# Antibody Fv design against a cupin domain protein

The target is an (S)-ureidoglycine aminohydrolase cupin domain-containing protein from Mesangiospermae.

Target sequence: MASSTTESSSSSNLRIVVQKNPSESQLNELGIKSWPKWGCSPGKYQLKFDAQETCYLLRGKVKVYPKNSSDETVEFGAGDLVIIPKGLSCTWDVSVAVDKHYKFDSS

Starting heavy and light chains, each numbered sequentially: VH: QVQLQQSGSELVRPGASVKLSCKASGYTSTGYAIHWVKQRPGQGLEWIGTISLNSGSPYYDEKFKNKATLTVDTSSSTAFMQLSSLTSEDSAVYFCTRGPHPYIVNGTAIYWGQGTLVTVSA VL: QAVVTQESALTTSPGETVTLTCRSSTGAITEDQIVNWVQEKPDHFFTGLIGDTTNRQPGVPARFSGSLIGHKAALTITGAQTEDESVYFCALLRAGRWVFGGGTKLTVL

Predicted complex (target, then binder):
């Protein structure tokens, strides 16, 4: 990715990272089975992340609309490892019920 | 309409364990969690930990990791907190609350149980 | 570790407007954070008042409002009533953990 064109705004660094189908080895190294679990039914939810969250979806289908970035919708679902940045406010449009492991980073 | 009904007061000896219950009735949602809170006389509130009624997966404040064990029975919508190795420092009123999971802000109706008094006395 | 600070006590009169504040030791409370306000009445009777800094809970009288003022979260009671005499706690969500303030005792005379 070319680095110079994306730094015109102070809010431009809030990106959700999605890794599709991470290896079992990677999941074991992260220790995701020891992380707390969370789930929700289909619906629209407003969320605020005051810390970075890493999560792994066991079930779900989610479309995310970041509050301050109308062009950056993100989709993820079952089998995805997702990193959500500190400071993100967004709407989750959940079409399939979510069941995930999650962990907040305290920095 | 949502009610959180907690178990009755406990008088227990040092070194014992106690298991408190919190039954949610009325309307329950998988997007909410049960939080447990401690209030000692003349002191503020301390968050102990949180458990999802849906997943049964708890997480704790570090101060309470070796004191409290949170579980759920999802079929009865009941959350439990076991306090182990009781000392006089554990004498308090313990509340369950239903509130948002850590980051969900819409639909954040917050309900509190009536509290359970635990008295640890030799 | 974050410390959340509230006025220990405030006094107002029926019909007056009073504002309670909630401050974090780690810096300004911003719109990216979640603040809840809870009322404690005698015999440990707790009622949620405000969620997510500004959202009045069902059944809470309209005289209660939540806001951000400068670096702090605020609970404002417009036209205080004698039944508003209570202890009010704010709670700040930090990285999945709730941190409670020490509570403000409001007296209405």

All structures here are models of the target–binder complex, and every binding outcome is a prediction, not a measurement.

## Heavy CDR2 and light CDR3

Heavy p.Ser52Asn is predicted to stabilize the complex. Serine makes no lasting contact, whereas asparagine lies against target Trp38 and hydrogen-bonds to the target Gly39 backbone. Its longer amide probably bridges a gap that serine cannot. This variant replaces the starting design as the reference, the best design so far.

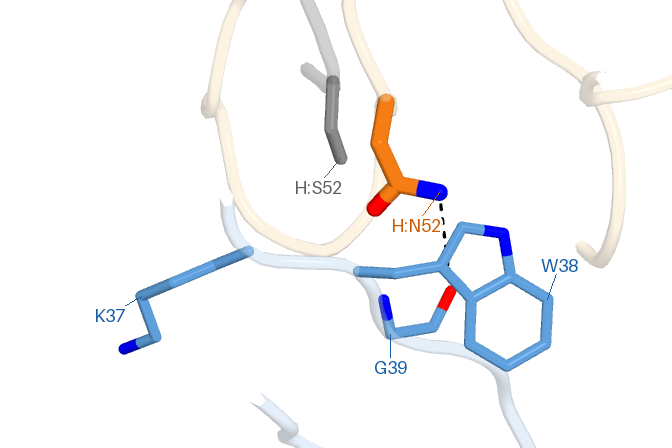
Heavy p.Ser52Asn beside target Lys37, Trp38 and Gly39, with the old side chain gray, the new one orange and target residues blue. The close-ups each come from a single predicted structure, whose polar contacts are dashed; the text follows the consensus of the predictions, so the two can differ.

Light p.Gly96Tyr underperforms in silico. Glycine only grazes target Phe104, while tyrosine meets target Asp50, Ala51 and Phe104 and bonds to the Asp50 backbone. However, heavy Asn52 loses its hydrogen bond and heavy Tyr103 its packing against target Glu53, suggesting that the ring unsettles contacts elsewhere.

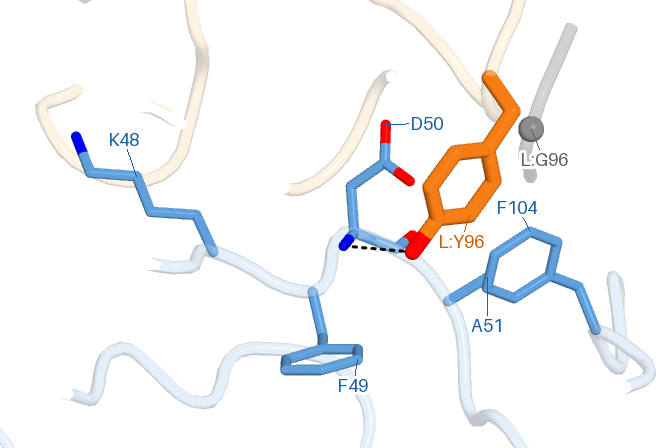
Light p.Gly96Tyr with target Asp50, Ala51 and Phe104.

## Heavy CDR3 and the light chain around target Lys48

With heavy p.Gly31Ser/p.Val105Tyr, predicted affinity decreases sharply. Position 31 stays marginal. Heavy Val105 pairs with the target Gln46 backbone, but tyrosine lands instead by target Phe49, Glu53 and Phe104, and heavy Tyr103 loses its backbone bond to target Lys48. The loop appears to slip out of register with the target strand.

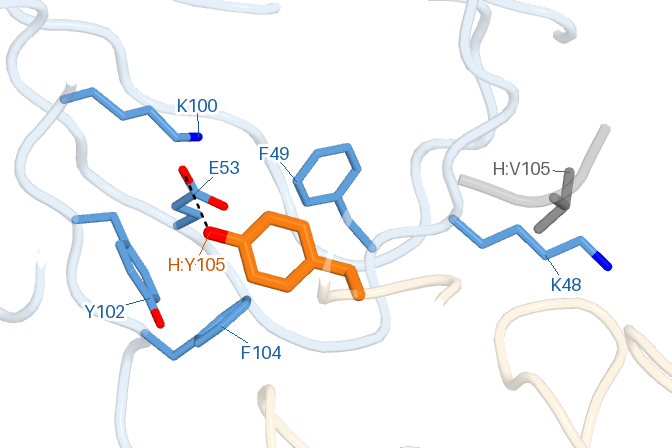
Heavy p.Val105Tyr near target Phe49, Glu53 and Phe104, with the old binder overlaid on the new pose.

Computed binding goes down for heavy p.Asn106Tyr/light p.Asp32His. Asparagine hydrogen-bonds to the backbone of target Lys44 and Gln46, whereas tyrosine merely brushes Gln46. Light His32 keeps aspartate's contact with target Gly87 and adds hydrogen bonds there and to target Ser89, apparently without compensating.

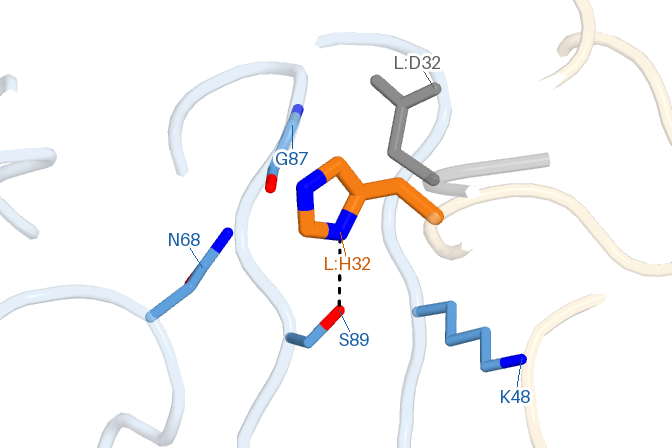
Light p.Asp32His with target Asn68, Gly87 and Ser89.

Heavy p.Asn106Arg/light p.Arg94Gly is predicted to destabilize the complex. Heavy Arg106 pairs with the target Gln46 backbone but gives up the bond to target Lys44 and brings positive charge near target Lys48. Repulsion is a plausible cause, though the light swap, which skims target Asp50 before and after, may contribute.

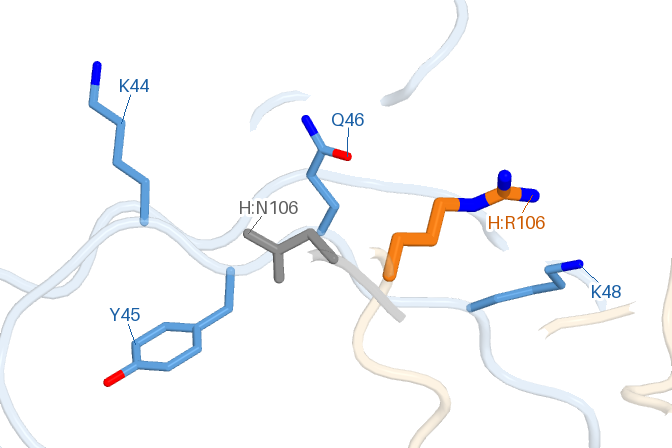
Heavy p.Asn106Arg with target Lys44, Tyr45, Gln46 and Lys48.

Heavy p.Pro102Leu/light p.Asp32Ser outperforms the reference in silico. Proline has no steady contact, while leucine settles against target Trp38, Tyr102 and Phe104, an aromatic patch suited to a nonpolar side chain. Light Ser32 touches target Gly87 more faintly than aspartate does. Leucine is the likelier contributor, although neither swap is tested alone. Both enter the reference.

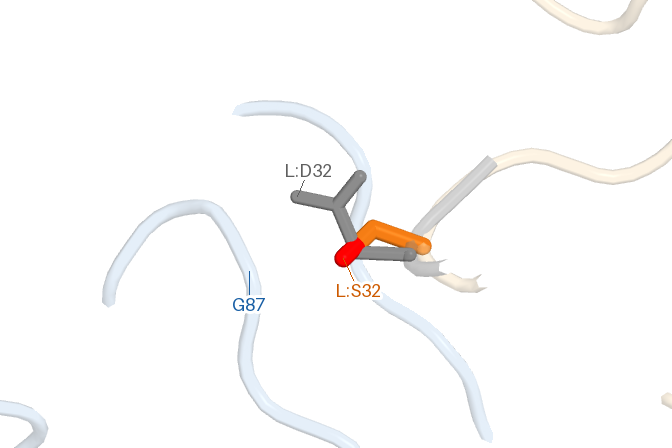
Light p.Asp32Ser beside target Gly87.

The predicted effect of light p.Asp52Leu is strongly negative. Aspartate forms a salt bridge with target Lys48, and leucine finds no partner. With no accompanying swap, the result points to that charge pair as an anchor.

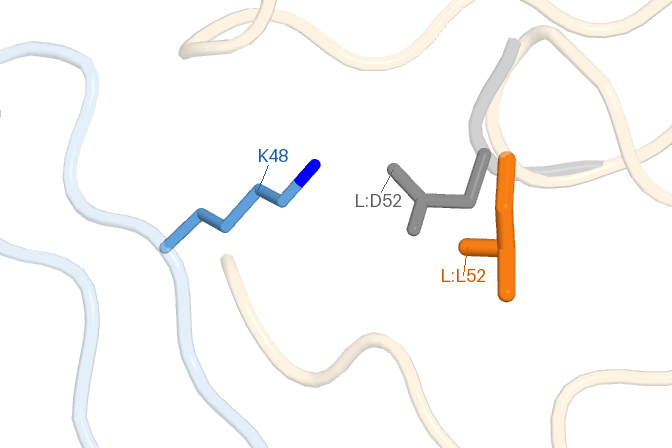
Light p.Asp52Leu beside target Lys48.

## The surface around target Trp38

Predicted affinity decreases with heavy p.Asn54Gln/light p.Gly96Trp. Glutamine keeps asparagine's contacts with target Gly39 and Cys40 and adds a bond to the Cys40 backbone. Tryptophan presses on target Phe104 more firmly than glycine, but heavy Leu102 and Tyr103 both leave target Trp38. As with tyrosine, bulk at light 96 may disturb heavy CDR3.

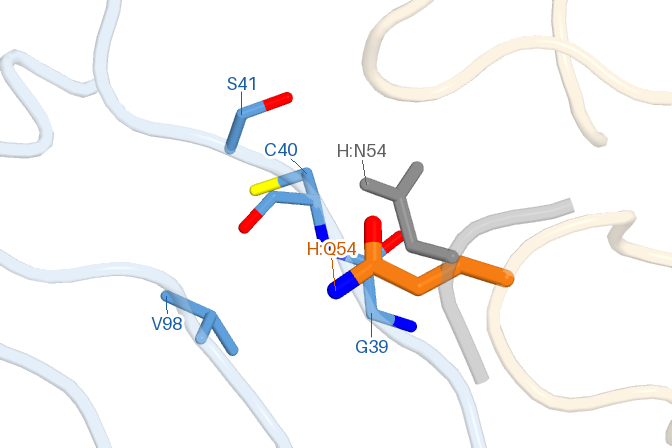
Heavy p.Asn54Gln with target Gly39, Cys40 and Ser41.

Heavy p.Asn52Glu/p.Ile104Phe also underperforms in silico. Glutamate loosens asparagine's hold on target Trp38, and heavy Ser57 loses its bond to the target Lys37 backbone. Phenylalanine reaches the same target residues as isoleucine (Trp38, Tyr45 and Leu47), so its size brings no new partner. Either swap could be responsible.

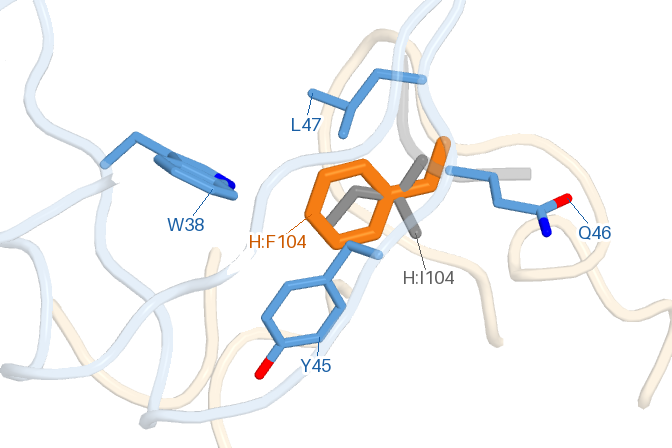
Heavy p.Ile104Phe with target Trp38, Tyr45 and Leu47.

Computed binding is essentially unchanged by heavy p.Gly31Ser/p.Leu102Ile. Serine gains a hydrogen bond to target Tyr45 that glycine lacks, and isoleucine covers the same aromatic patch as leucine. The patch seems to accept either branched side chain, but the reference keeps Gly31 and Leu102.

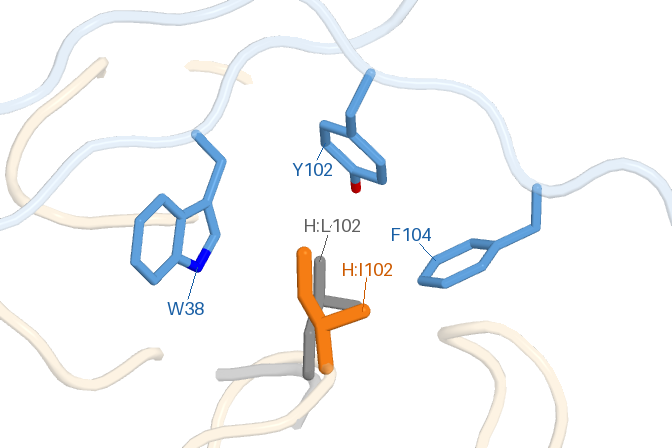
Heavy p.Leu102Ile with target Trp38, Tyr102 and Phe104.

For heavy p.Asn52Ser/p.Val105Tyr, the predicted effect is negative. Restoring serine removes the contact with target Trp38, undoing an earlier gain. This time tyrosine retains valine's backbone pairing with target Gln46 and reaches target Lys67, though heavy Asn106 loses its bond to target Lys44. The reversion alone might explain the drop, so tyrosine's share is uncertain.

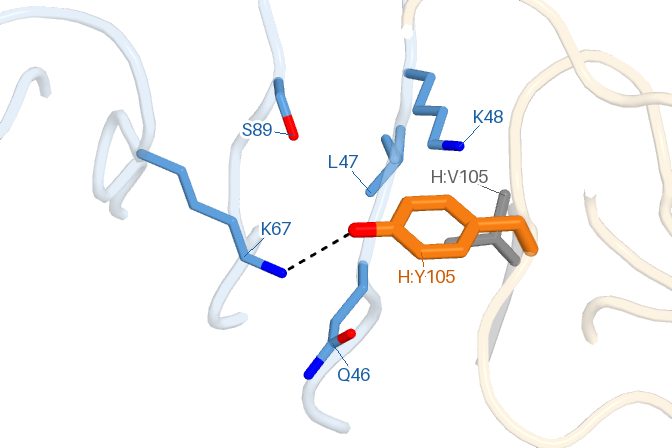
Heavy p.Val105Tyr with target Gln46, Leu47, Lys48 and Lys67.

Heavy p.His101Tyr is predicted to destabilize the complex severely. Histidine rests against target Trp38 and hydrogen-bonds to it through both side chain and backbone. Tyrosine keeps only the packing, suggesting that histidine's compact, polar ring matters more than aromatic surface alone.

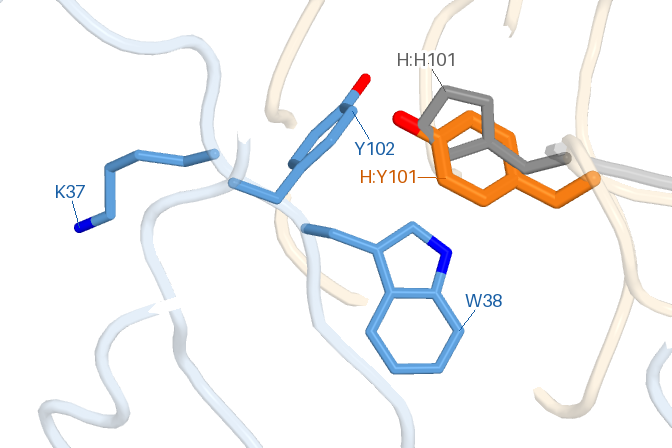
Heavy p.His101Tyr with target Lys37, Trp38 and Tyr102.

## The target strand at Lys44 to Phe49 and its surroundings

Computed binding goes down with heavy p.Tyr103Asn/p.Val105Ala. Tyrosine spans target Trp38, Leu47, Phe49 and Phe104 and hydrogen-bonds to target Glu53 and Lys100, whereas asparagine holds only the target Lys48 backbone. Alanine preserves valine's contacts, so losing the ring is the more likely cause.

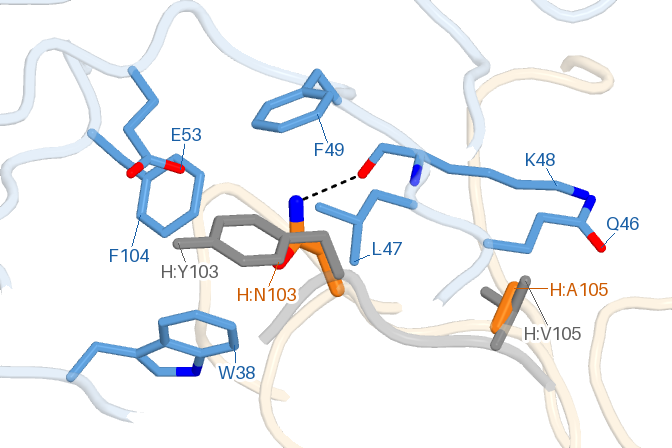
Heavy p.Tyr103Asn/p.Val105Ala with target Trp38, Gln46 to Phe49, Glu53 and Phe104.

Heavy p.Gly31Leu/p.Ser55Leu performs on a par with the reference in silico and is not kept. Heavy Leu31 reaches target Tyr45, which glycine does not. Heavy Leu55 trades serine's contacts with target Lys37 and Trp38 for Gly39, and its neighbors lose some packing. Gains and losses may cancel.

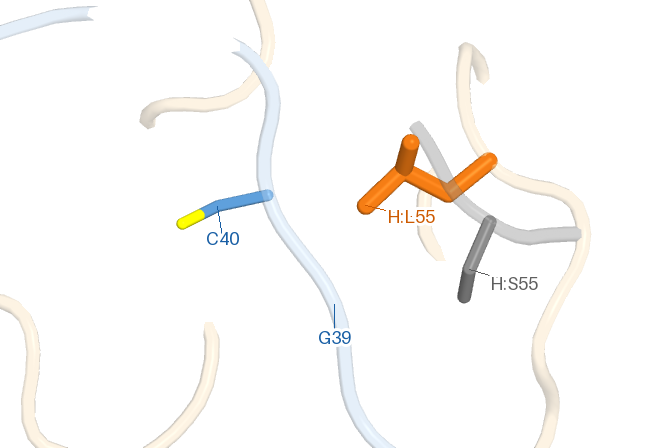
Heavy p.Ser55Leu near target Gly39 and Cys40, with the old binder overlaid on the new pose.

Predicted affinity holds steady with heavy p.Asn106Gln. Glutamine drops the bond to the target Gln46 backbone but keeps the one to target Lys44, along with the packing against target Tyr45 and Gln46. A longer neutral amide seems tolerated, though the reference retains asparagine.

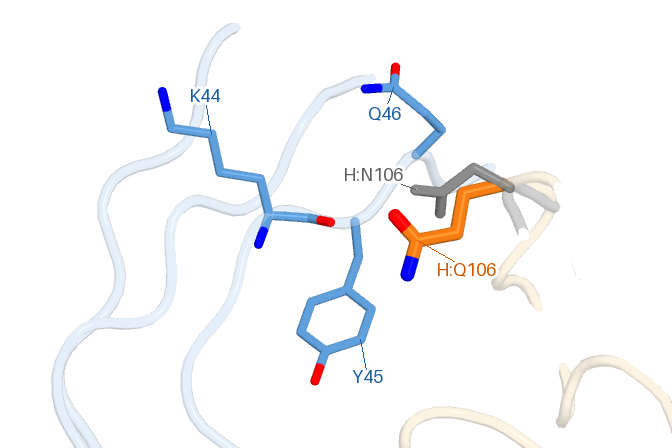
Heavy p.Asn106Gln with target Lys44, Tyr45 and Gln46.

## Heavy CDR2, light CDR1 and heavy CDR3

With heavy p.Asn54Phe/light p.Gln33Asn, predicted affinity increases. Phenylalanine extends asparagine's footprint on target Gly39 and Cys40 to Ser41 and Ala97, small residues that plausibly leave room for a flat ring. Light Asn33 bonds through its backbone to target Lys48, which glutamine only skirts. Heavy Ser57 loses its bond to target Lys37. The two swaps cannot be credited separately, and both join the reference.

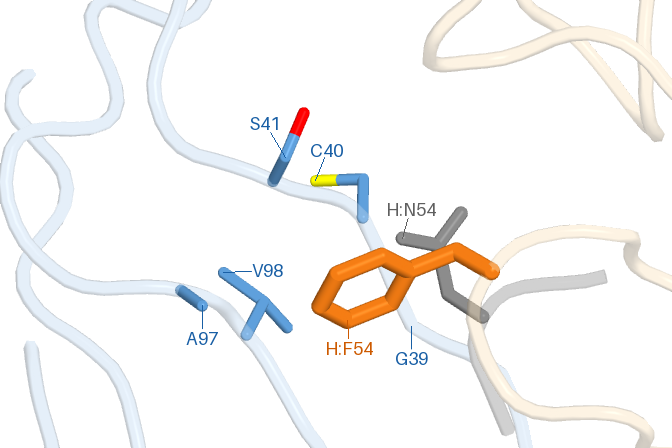
Heavy p.Asn54Phe with target Gly39, Cys40, Ser41 and Ala97.

The predicted effect of heavy p.Gly99Ala/p.Asn106Gln is neutral, and the reference stands. Neither glycine nor alanine engages the target. Glutamine retains contact with target Gln46 but none of asparagine's hydrogen bonds, so those bonds alone may not explain why the tyrosine and arginine variants fare worse.

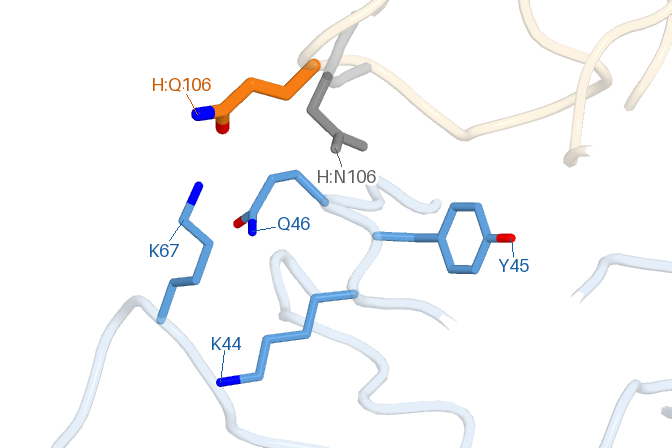
Heavy p.Asn106Gln with target Lys44, Tyr45, Gln46 and Lys67.

## The resulting interface

The best design carries heavy p.Ser52Asn/p.Asn54Phe/p.Pro102Leu and light p.Asp32Ser/p.Gln33Asn. It far outperforms the starting design in silico, and its interface is modeled with confidence.

Final sequences: VH: QVQLQQSGSELVRPGASVKLSCKASGYTSTGYAIHWVKQRPGQGLEWIGTINLFSGSPYYDEKFKNKATLTVDTSSSTAFMQLSSLTSEDSAVYFCTRGPHLYIVNGTAIYWGQGTLVTVSA VL: QAVVTQESALTTSPGETVTLTCRSSTGAITESNIVNWVQEKPDHFFTGLIGDTTNRQPGVPARFSGSLIGHKAALTITGAQTEDESVYFCALLRAGRWVFGGGTKLTVL

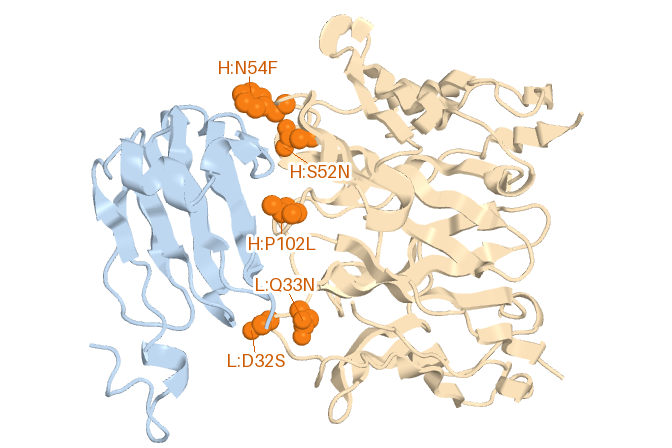
The final complex, with the target pale blue, the binder pale orange and side chains that differ from the start as orange spheres.

The predictions favor a heavy CDR3 that pairs with the backbone of target Gln46 and Lys48 while covering the aromatic surface around target Trp38. That means a hydrogen-bonding histidine at heavy 101, leucine or isoleucine at 102, and tyrosine at 103 to reach target Glu53 and Lys100. Isoleucine at heavy 104, valine at 105 and a neutral amide at 106 complete the loop.

Around this core, the models favor an acidic side chain at light 52 for target Lys48 and asparagine at heavy 52 for target Trp38 and Gly39. Phenylalanine at heavy 54, serine at light 32 and asparagine at light 33 are supported only as parts of paired swaps.

The clearest predicted costs come from removing the Lys48 salt bridge or replacing heavy His101 with tyrosine. Large rings at light 96 also look unfavorable. Paired swaps argue more tentatively against tyrosine at heavy 105 or 106 and against positive charge near target Lys48. Added contacts are a poor guide when they come at the expense of the heavy CDR3 fit.